Q: The target is an IS200/IS605 family transposase from Wolbachia.

Target sequence: MTEYDKGKHTVFYHRYHIVWITKYRYRVLTKAMKERIRTIIAEVSEEMGIKIENGVISSDHLHLFVVIPPHIAVSDFVQRAKGRSSRKVQQEFSELNKMYWGKRFWGRGYFSATSGDITDEVINEYINKHTDAHQPHSISSIRLE

Starting binder: EVKKVKKFAKDYLEDIEDYYDDVKLEYSFTKDKKEKKEIKDIMKKLKDLKKLIEELASLNNEKEILKYIKKNFTEEEQEILKKLYKIHILQ

In silico complex, binder last:
């Protein structure tokens, strides 16, 4: 059971590692784009009651470690996060609009894995090697590479 | 070459449908009137793009396909067709 399961709530939350990539895995995400994606993902997570424990946004993929309430599907979170970030970033950054005109710059689908304690430590260590050191919370938990 | 273009068209139509579904879902959660209009405009653009790709998929002649791609696709998109779908008539 996770730490938040120890409260007065009877609800069990689940932890996932989620990865998705840019279409064709092109290295297209600039620093400004990654900052915008981070903000948008934080907005979606807060709207859905999802906690982002850790994350990395690279030039060709992102990796999130999230805590999801039991009544919210991972696929619903991913759909909203990918959809909104694709829409807003393409509107704001014309170079992506030209390259991926009329479609998402994200590739189809995503990878997810439920985590155990040992797996969590290894995955979080990997993520932290690829980010600047910052205090974790919803917005600051997503790091940019 | 025609077969490779049809594979591209099939993949692209699936991407368009997925993106349309994503923005339609976002529309249902969006309350801001200006933002709803922006999403609706994107949905219309995706429908128009779908028609463009469906028309490409209907062509069975390499010369017609080449003309269509040169007319309707950016240079960056043509590079994708060359490198990832190995459509050599674009060289």
């Amino acid at each position: 059971m996770t730490e938040y399961d120890k409260g007065k709530h009877t609800v069990f939350y689940h932890r996932y590692h989620i990865v998705w990539i840019t279409k064709y895995r092109y290295r297209v995400l600039t620093k400004a784009m990654k900052e915008r994606i981070r903000t948008i993902i934080a907005e979606v997570s807060e709207e859905m009651g999802i906690k982002i424990e850790n994350g990395v946004i690279s030039s060709d993929h992102l990796h999130l470690f999230v805590v999801i309430p039991p009544h919210i599907a991972v696929s619903d979170f991913v759909q909203r996060a990918k959809g909104r970030s694709s829409r807003k970033v393409q509107q704001e950054f014309s170079e992506l609009n030209k390259m991926y005109w009329g479609k998402r710059f994200w590739g189809r689908g995503y990878f997810s894995a439920t985590s155990g304690d040992i797996t969590d430590e290894v995955i979080n260590e990997y993520i932290n090697k690829h980010t600047d050191a910052h205090q974790p919370h919803s917005i600051s938990s997503i790091r940019l590479e | 070459e025609v077969k490779k273009v049809k594979k591209f068209a099939k993949d692209y139509l699936e991407d368009i449908e997925d993106y349309y579904d994503d923005v339609k879902l976002e529309y249902s959660f969006t309350k801001d009137k200006k933002e709803k209009k922006e999403i609706k405009d994107i949905m219309k653009k995706l429908k128009d793009l779908k028609k463009l790709i469906e028309e490409l998929a209907s062509l069975n002649n390499e010369k017609e396909i080449l003309k269509y791609i040169k007319k309707n696709f950016t240079e960056e998109e043509q590079e994708i067709l060359k490198k990832l779908y190995k459509i050599h008539i674009l060289q």

All structures and outcomes here are computed predictions, untested by experiment.

Do E26V, E77K and I80V together help or hurt?

A: They are predicted to hurt. Val26 cannot form the salt bridges of binder Glu26 with target Arg84 and Arg87. Binder Glu77 and Ile80, which lie against target Trp101 and Tyr24 respectively, change too. The mutant has no reliable placement, and no single mutation can be blamed.

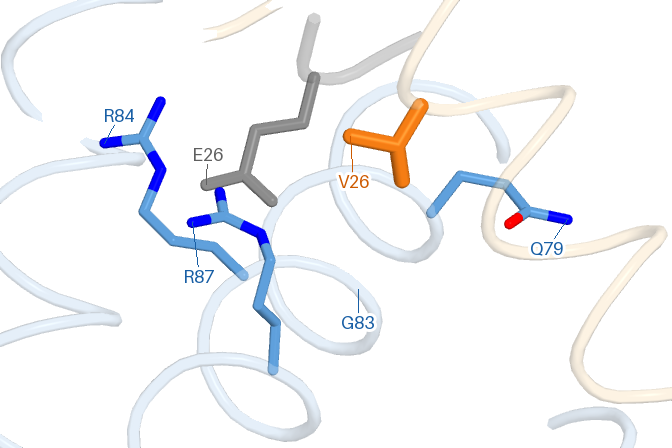
E26V near target Arg84 and Arg87, with the old side chain gray, the new one orange and target residues blue. Throughout, dashed lines are the polar contacts of just the one model drawn; the text counts only contacts that most of the models share.

Q: Would you expect E14D, D15E and E26D to destabilise the complex?

A: Yes, it is likely destabilised, and its arrangement becomes uncertain. In the template, these first-helix acids pair with target Arg108, Lys23, Lys103, Arg84 and Arg87. Every charge is conserved, so side-chain length probably matters somewhere among them.

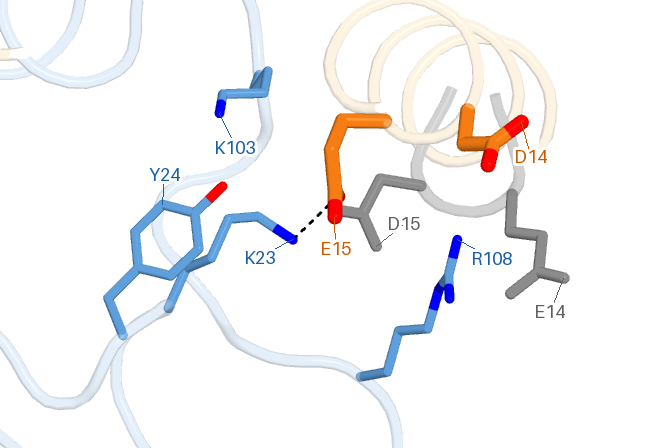
D15E and E14D with target Lys23, Lys103 and Arg108.

Q: Do I39F, E77Y and Y85A impair binding?

A: Yes, predicted binding is impaired. Binder Ile39 rests on target Arg87, Glu77 rests on Trp101, and Tyr85 grazes Tyr24. The new rings may crowd the interface, but without a dependable model that is a guess.

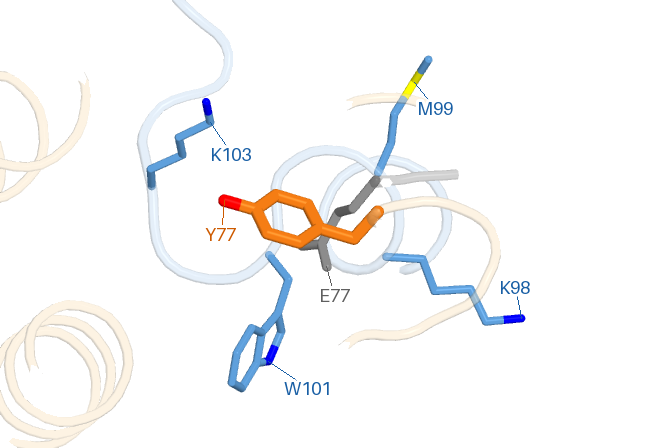
E77Y overlaid on the template's pose, near target Trp101 and Lys103.

Q: Does Y12F help or hurt?

A: It is predicted to help, and becomes the template. Binder Tyr12 hydrogen-bonds to the backbone of target Trp101 and leans on Lys103. Phenylalanine gives up that bond but packs against both residues, suggesting that nonpolar contact is worth more here than the hydroxyl.

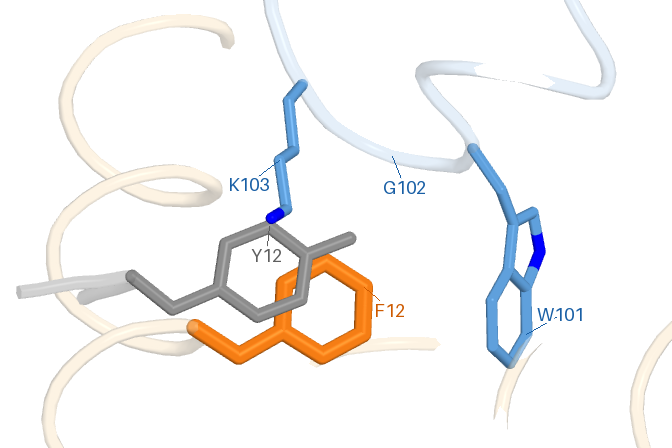
Y12F with target Trp101, Gly102 and Lys103.

Q: Would you expect D22A to destabilise the complex?

A: Yes, severely, with no convincing bound arrangement predicted. Binder Asp22 sits against target Gly83 and forms a salt bridge with Arg104. A methyl group probably leaves that arginine short of a polar partner.

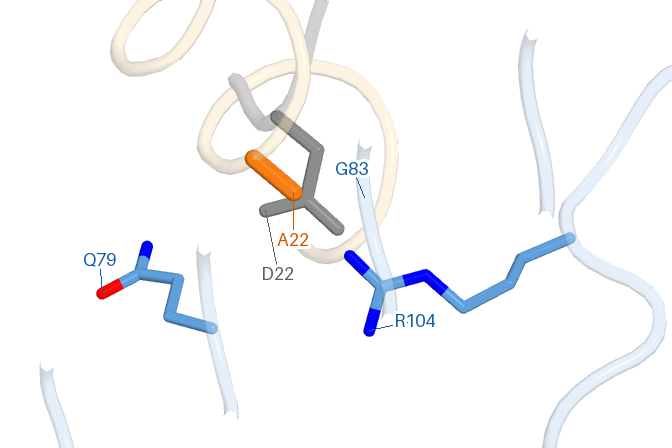
D22A with target Gln79, Gly83 and Arg104.

Q: Does E14Q impair binding?

A: No, predicted binding improves, and the mutation is kept. Binder Glu14 forms a salt bridge with target Arg108, whereas glutamine simply lies against it. The charge may be redundant, since binder Asp18 also pairs with that arginine.

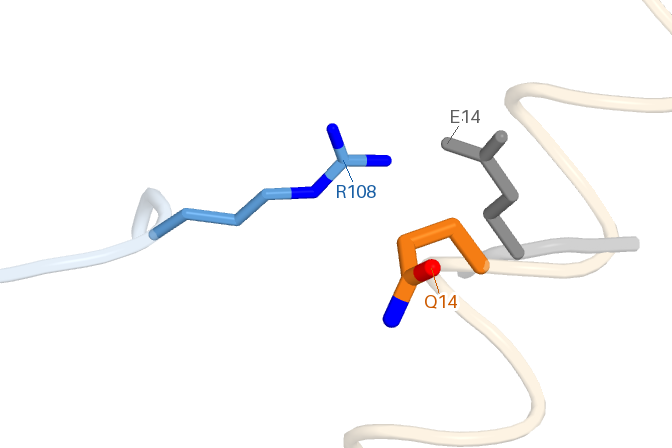
E14Q beside target Arg108.

Q: Does Q14Y help or hurt?

A: It hurts badly in the prediction. Tyrosine lies against target Arg108 as glutamine does, and binder Phe8 gains contact with target Trp101. These contacts do not explain the drop.

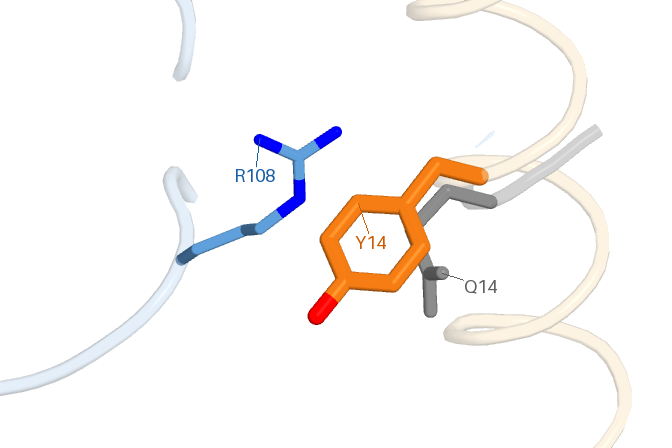
Q14Y beside target Arg108.

Q: Would you expect E26R to destabilise the complex?

A: Yes, it is likely much less stable, and the binder's position is unresolved. Binder Glu26 pairs with target Arg84 and Arg87. Reversing its charge presumably turns attraction into repulsion.

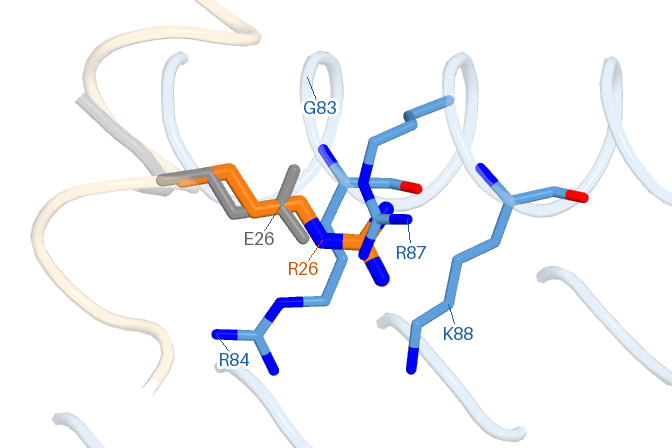
E26R overlaid on the template's pose, near target Arg84 and Arg87.

Q: Does D22N impair binding?

A: Yes, predicted binding is greatly impaired, leaving no trustworthy model. In this template, binder Asp22 hydrogen-bonds to target Gln79 and pairs with Arg104. Asparagine is similar in size, but its neutral amide apparently cannot stand in for the carboxylate here.

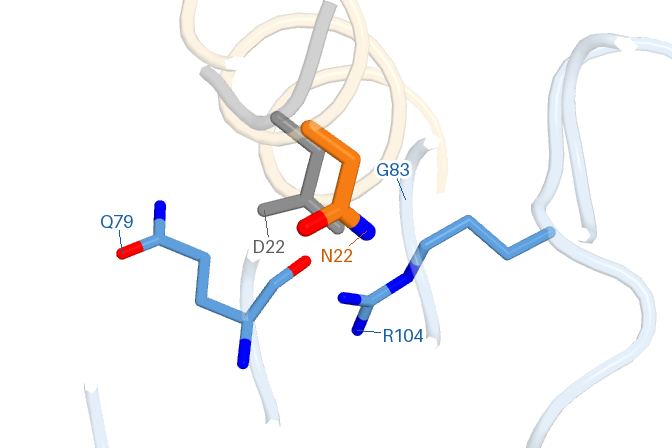
D22N overlaid on the template's pose, near target Gln79 and Arg104.

Q: Does D15F help or hurt?

A: It is predicted to hurt greatly, and the complex is poorly defined. Binder Asp15 forms salt bridges with target Lys23, Lys103 and Arg108. A bulky, nonpolar ring would leave this positive cluster without its shared counter-charge.

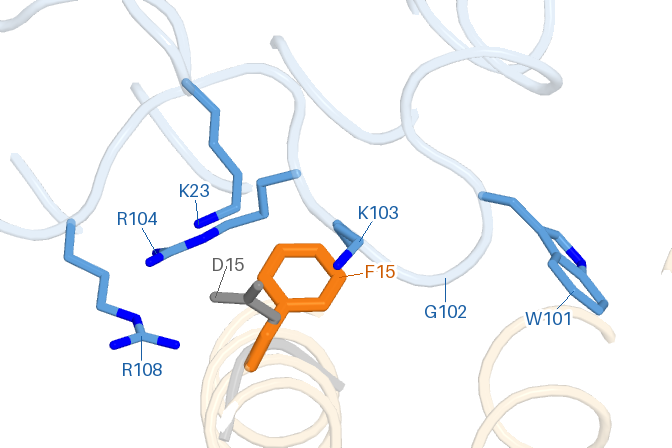
D15F overlaid on the template's pose, among target Lys23, Lys103 and Arg108.

Q: Would you expect E35Y to destabilise the complex?

A: Yes, a large loss of stability is likely, with no settled binding mode. Glu35, on the binder's second helix, pairs with target Arg87 and Lys88. Tyrosine cannot form those salt bridges, which probably accounts for the loss.

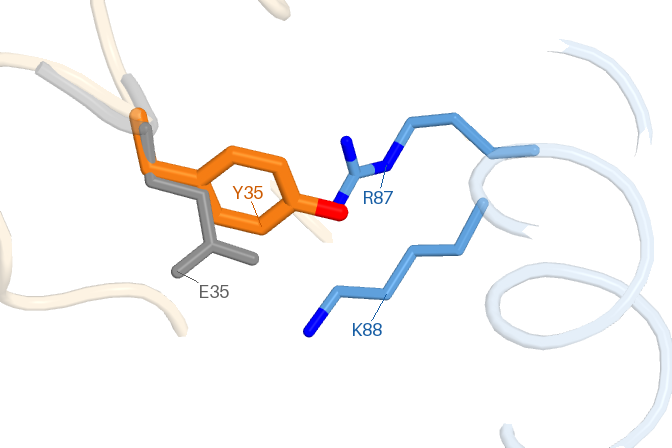
E35Y overlaid on the template's pose, near target Arg87 and Lys88.

Q: Do Q14Y, L25Y and F29R impair binding?

A: No, predicted binding improves, and all three enter the template. Binder Tyr14 only brushes target Arg108, and Tyr25 takes over leucine's contact with Gln79. Arg29 puts a like charge near target Arg80, where phenylalanine had packed, which would normally be unfavorable.

Elsewhere, binder Glu38 gains salt bridges with target Arg87 and Lys88, while binder Asp15 loses its link to Arg108. Such shifts may contribute, but no one mutation can take the credit. Since Q14Y alone fares badly, its effect seems to depend on context.

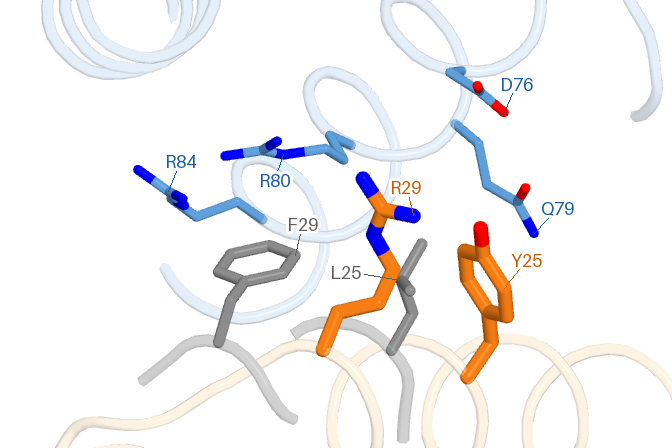
L25Y and F29R with target Gln79 and Arg80.

Q: Do F12L, Y14E and L46W help or hurt?

A: They are predicted to hurt badly, and the mutant cannot be placed with confidence. Binder Phe12 packs against target Trp101, Leu46 against Gly102, and Tyr14 skims Arg108. Leucine may cover the tryptophan less well, or Trp46 may crowd the loop, but the three effects cannot be separated.

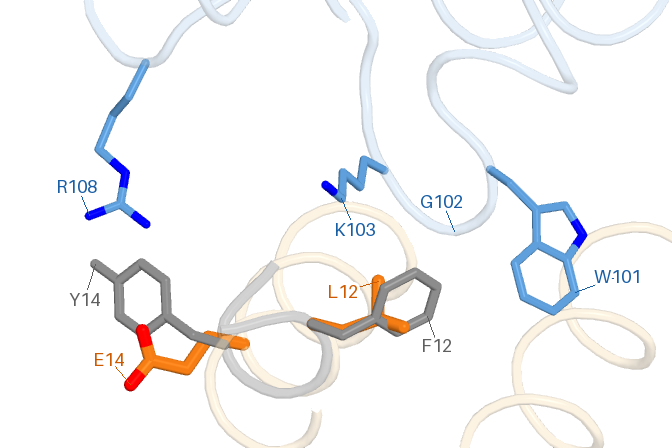
F12L and Y14E with target Trp101, Gly102 and Arg108.

Q: Would you expect D22S, I39M and Y68H to destabilise the complex?

A: No, it is likely stabilised, and this mutant becomes the template. Binder Ser22 replaces the salt bridge to target Arg104 with a hydrogen bond, so an acid is not essential in this setting. Its small hydroxyl may fit in a way alanine and asparagine do not.

Binder Met39 keeps isoleucine's contact with target Arg87, and position 68 has no consistent target contact before or after. Binder Val23 and Tyr25 newly touch target Arg87 and Arg80 respectively. The gain belongs to the set as a whole.

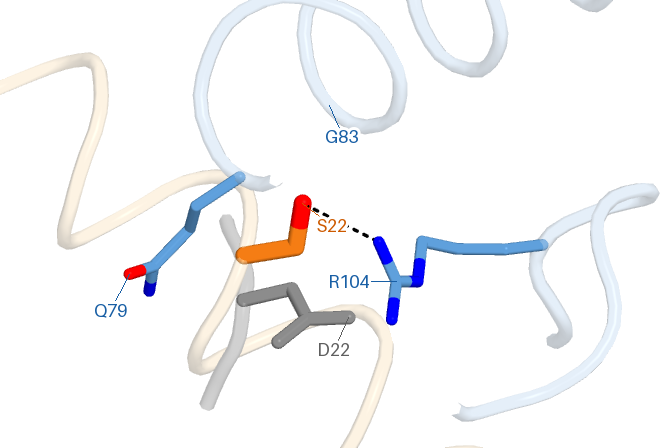
D22S with target Gln79, Gly83 and Arg104.

Q: Do E77A, L81M and L84M impair binding?

A: Yes, predicted binding is greatly impaired. On the binder's fourth helix, positions 77 and 81 still touch target Trp101, while position 84 moves from target Met99 to target Tyr26. Packing around the tryptophan may be poorer, though the contacts hardly explain so large a loss.

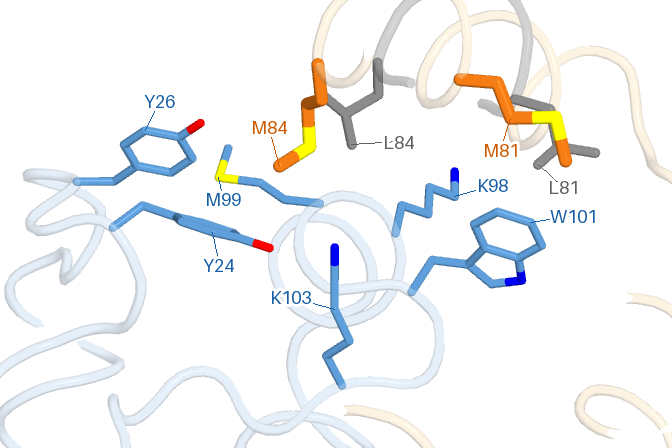
L84M and L81M with target Tyr26, Met99 and Trp101.

Q: Does Y14H help or hurt?

A: Neither, according to the prediction, so the template stays. Histidine keeps tyrosine's packing against target Arg108 and adds a hydrogen bond to it, while binder Tyr85 gains one to the backbone of target Trp101. Extra hydrogen bonds need not bring a net gain, perhaps because they replace bonds to water.

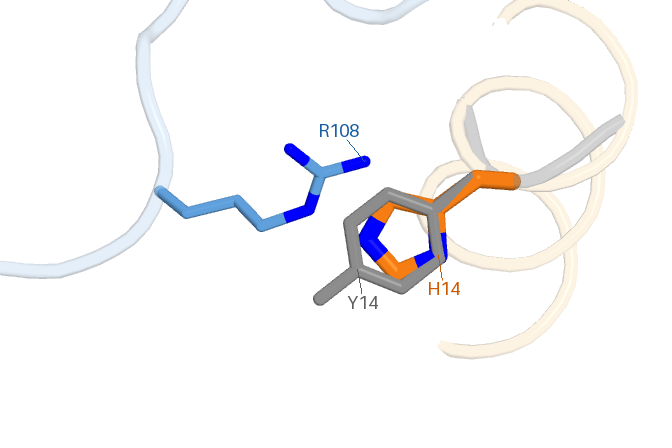
Y14H beside target Arg108, with the template overlaid on the mutant's pose.

Q: Which design is best overall?

A: The current template, which carries Y12F, E14Y, D22S, L25Y, F29R, I39M and Y68H. It is predicted to bind far better than the starting design, with a confidently modelled interface.

Final binder: EVKKVKKFAKDFLYDIEDYYDSVKYEYSRTKDKKEKKEMKDIMKKLKDLKKLIEELASLNNEKEILKHIKKNFTEEEQEILKKLYKIHILQ

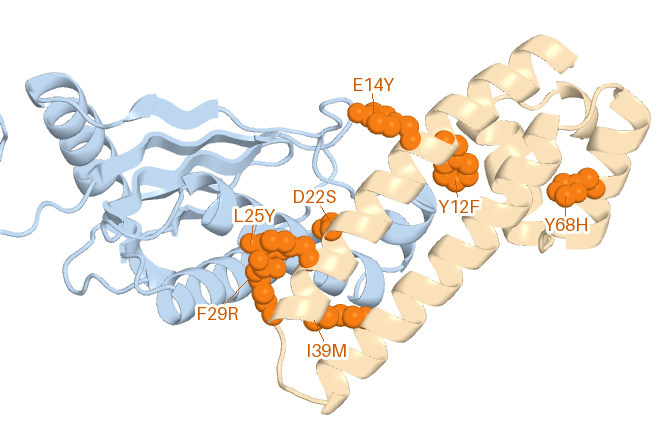
The final complex, with the target pale blue, the binder pale orange and side chains that differ from the start as orange spheres.

Q: What does this target want from a binder?

A: The predictions favor acids facing its lysines and arginines. Binder Asp15 meets target Lys23, Lys103 and Arg108, Glu26 meets Arg87, and Glu35 meets Arg87 and Lys88. Binder Asp18 and Glu38 add salt bridges, though neither is varied. At binder position 22, aspartate or, in the final context, serine suits target Arg104.

They also favor largely nonpolar packing around target Trp101 and its neighbours, from binder Phe12, Leu46, Leu49, Ile80, Leu81 and Leu84. Binder position 14 needs no charge, but its preference depends on context.

The changes to avoid are aromatic rings at binder positions 15 and 35, a positive charge at 26, and alanine or asparagine at 22. Altering several acid lengths at once, or reworking the fourth helix around target Trp101, is also predicted to weaken binding.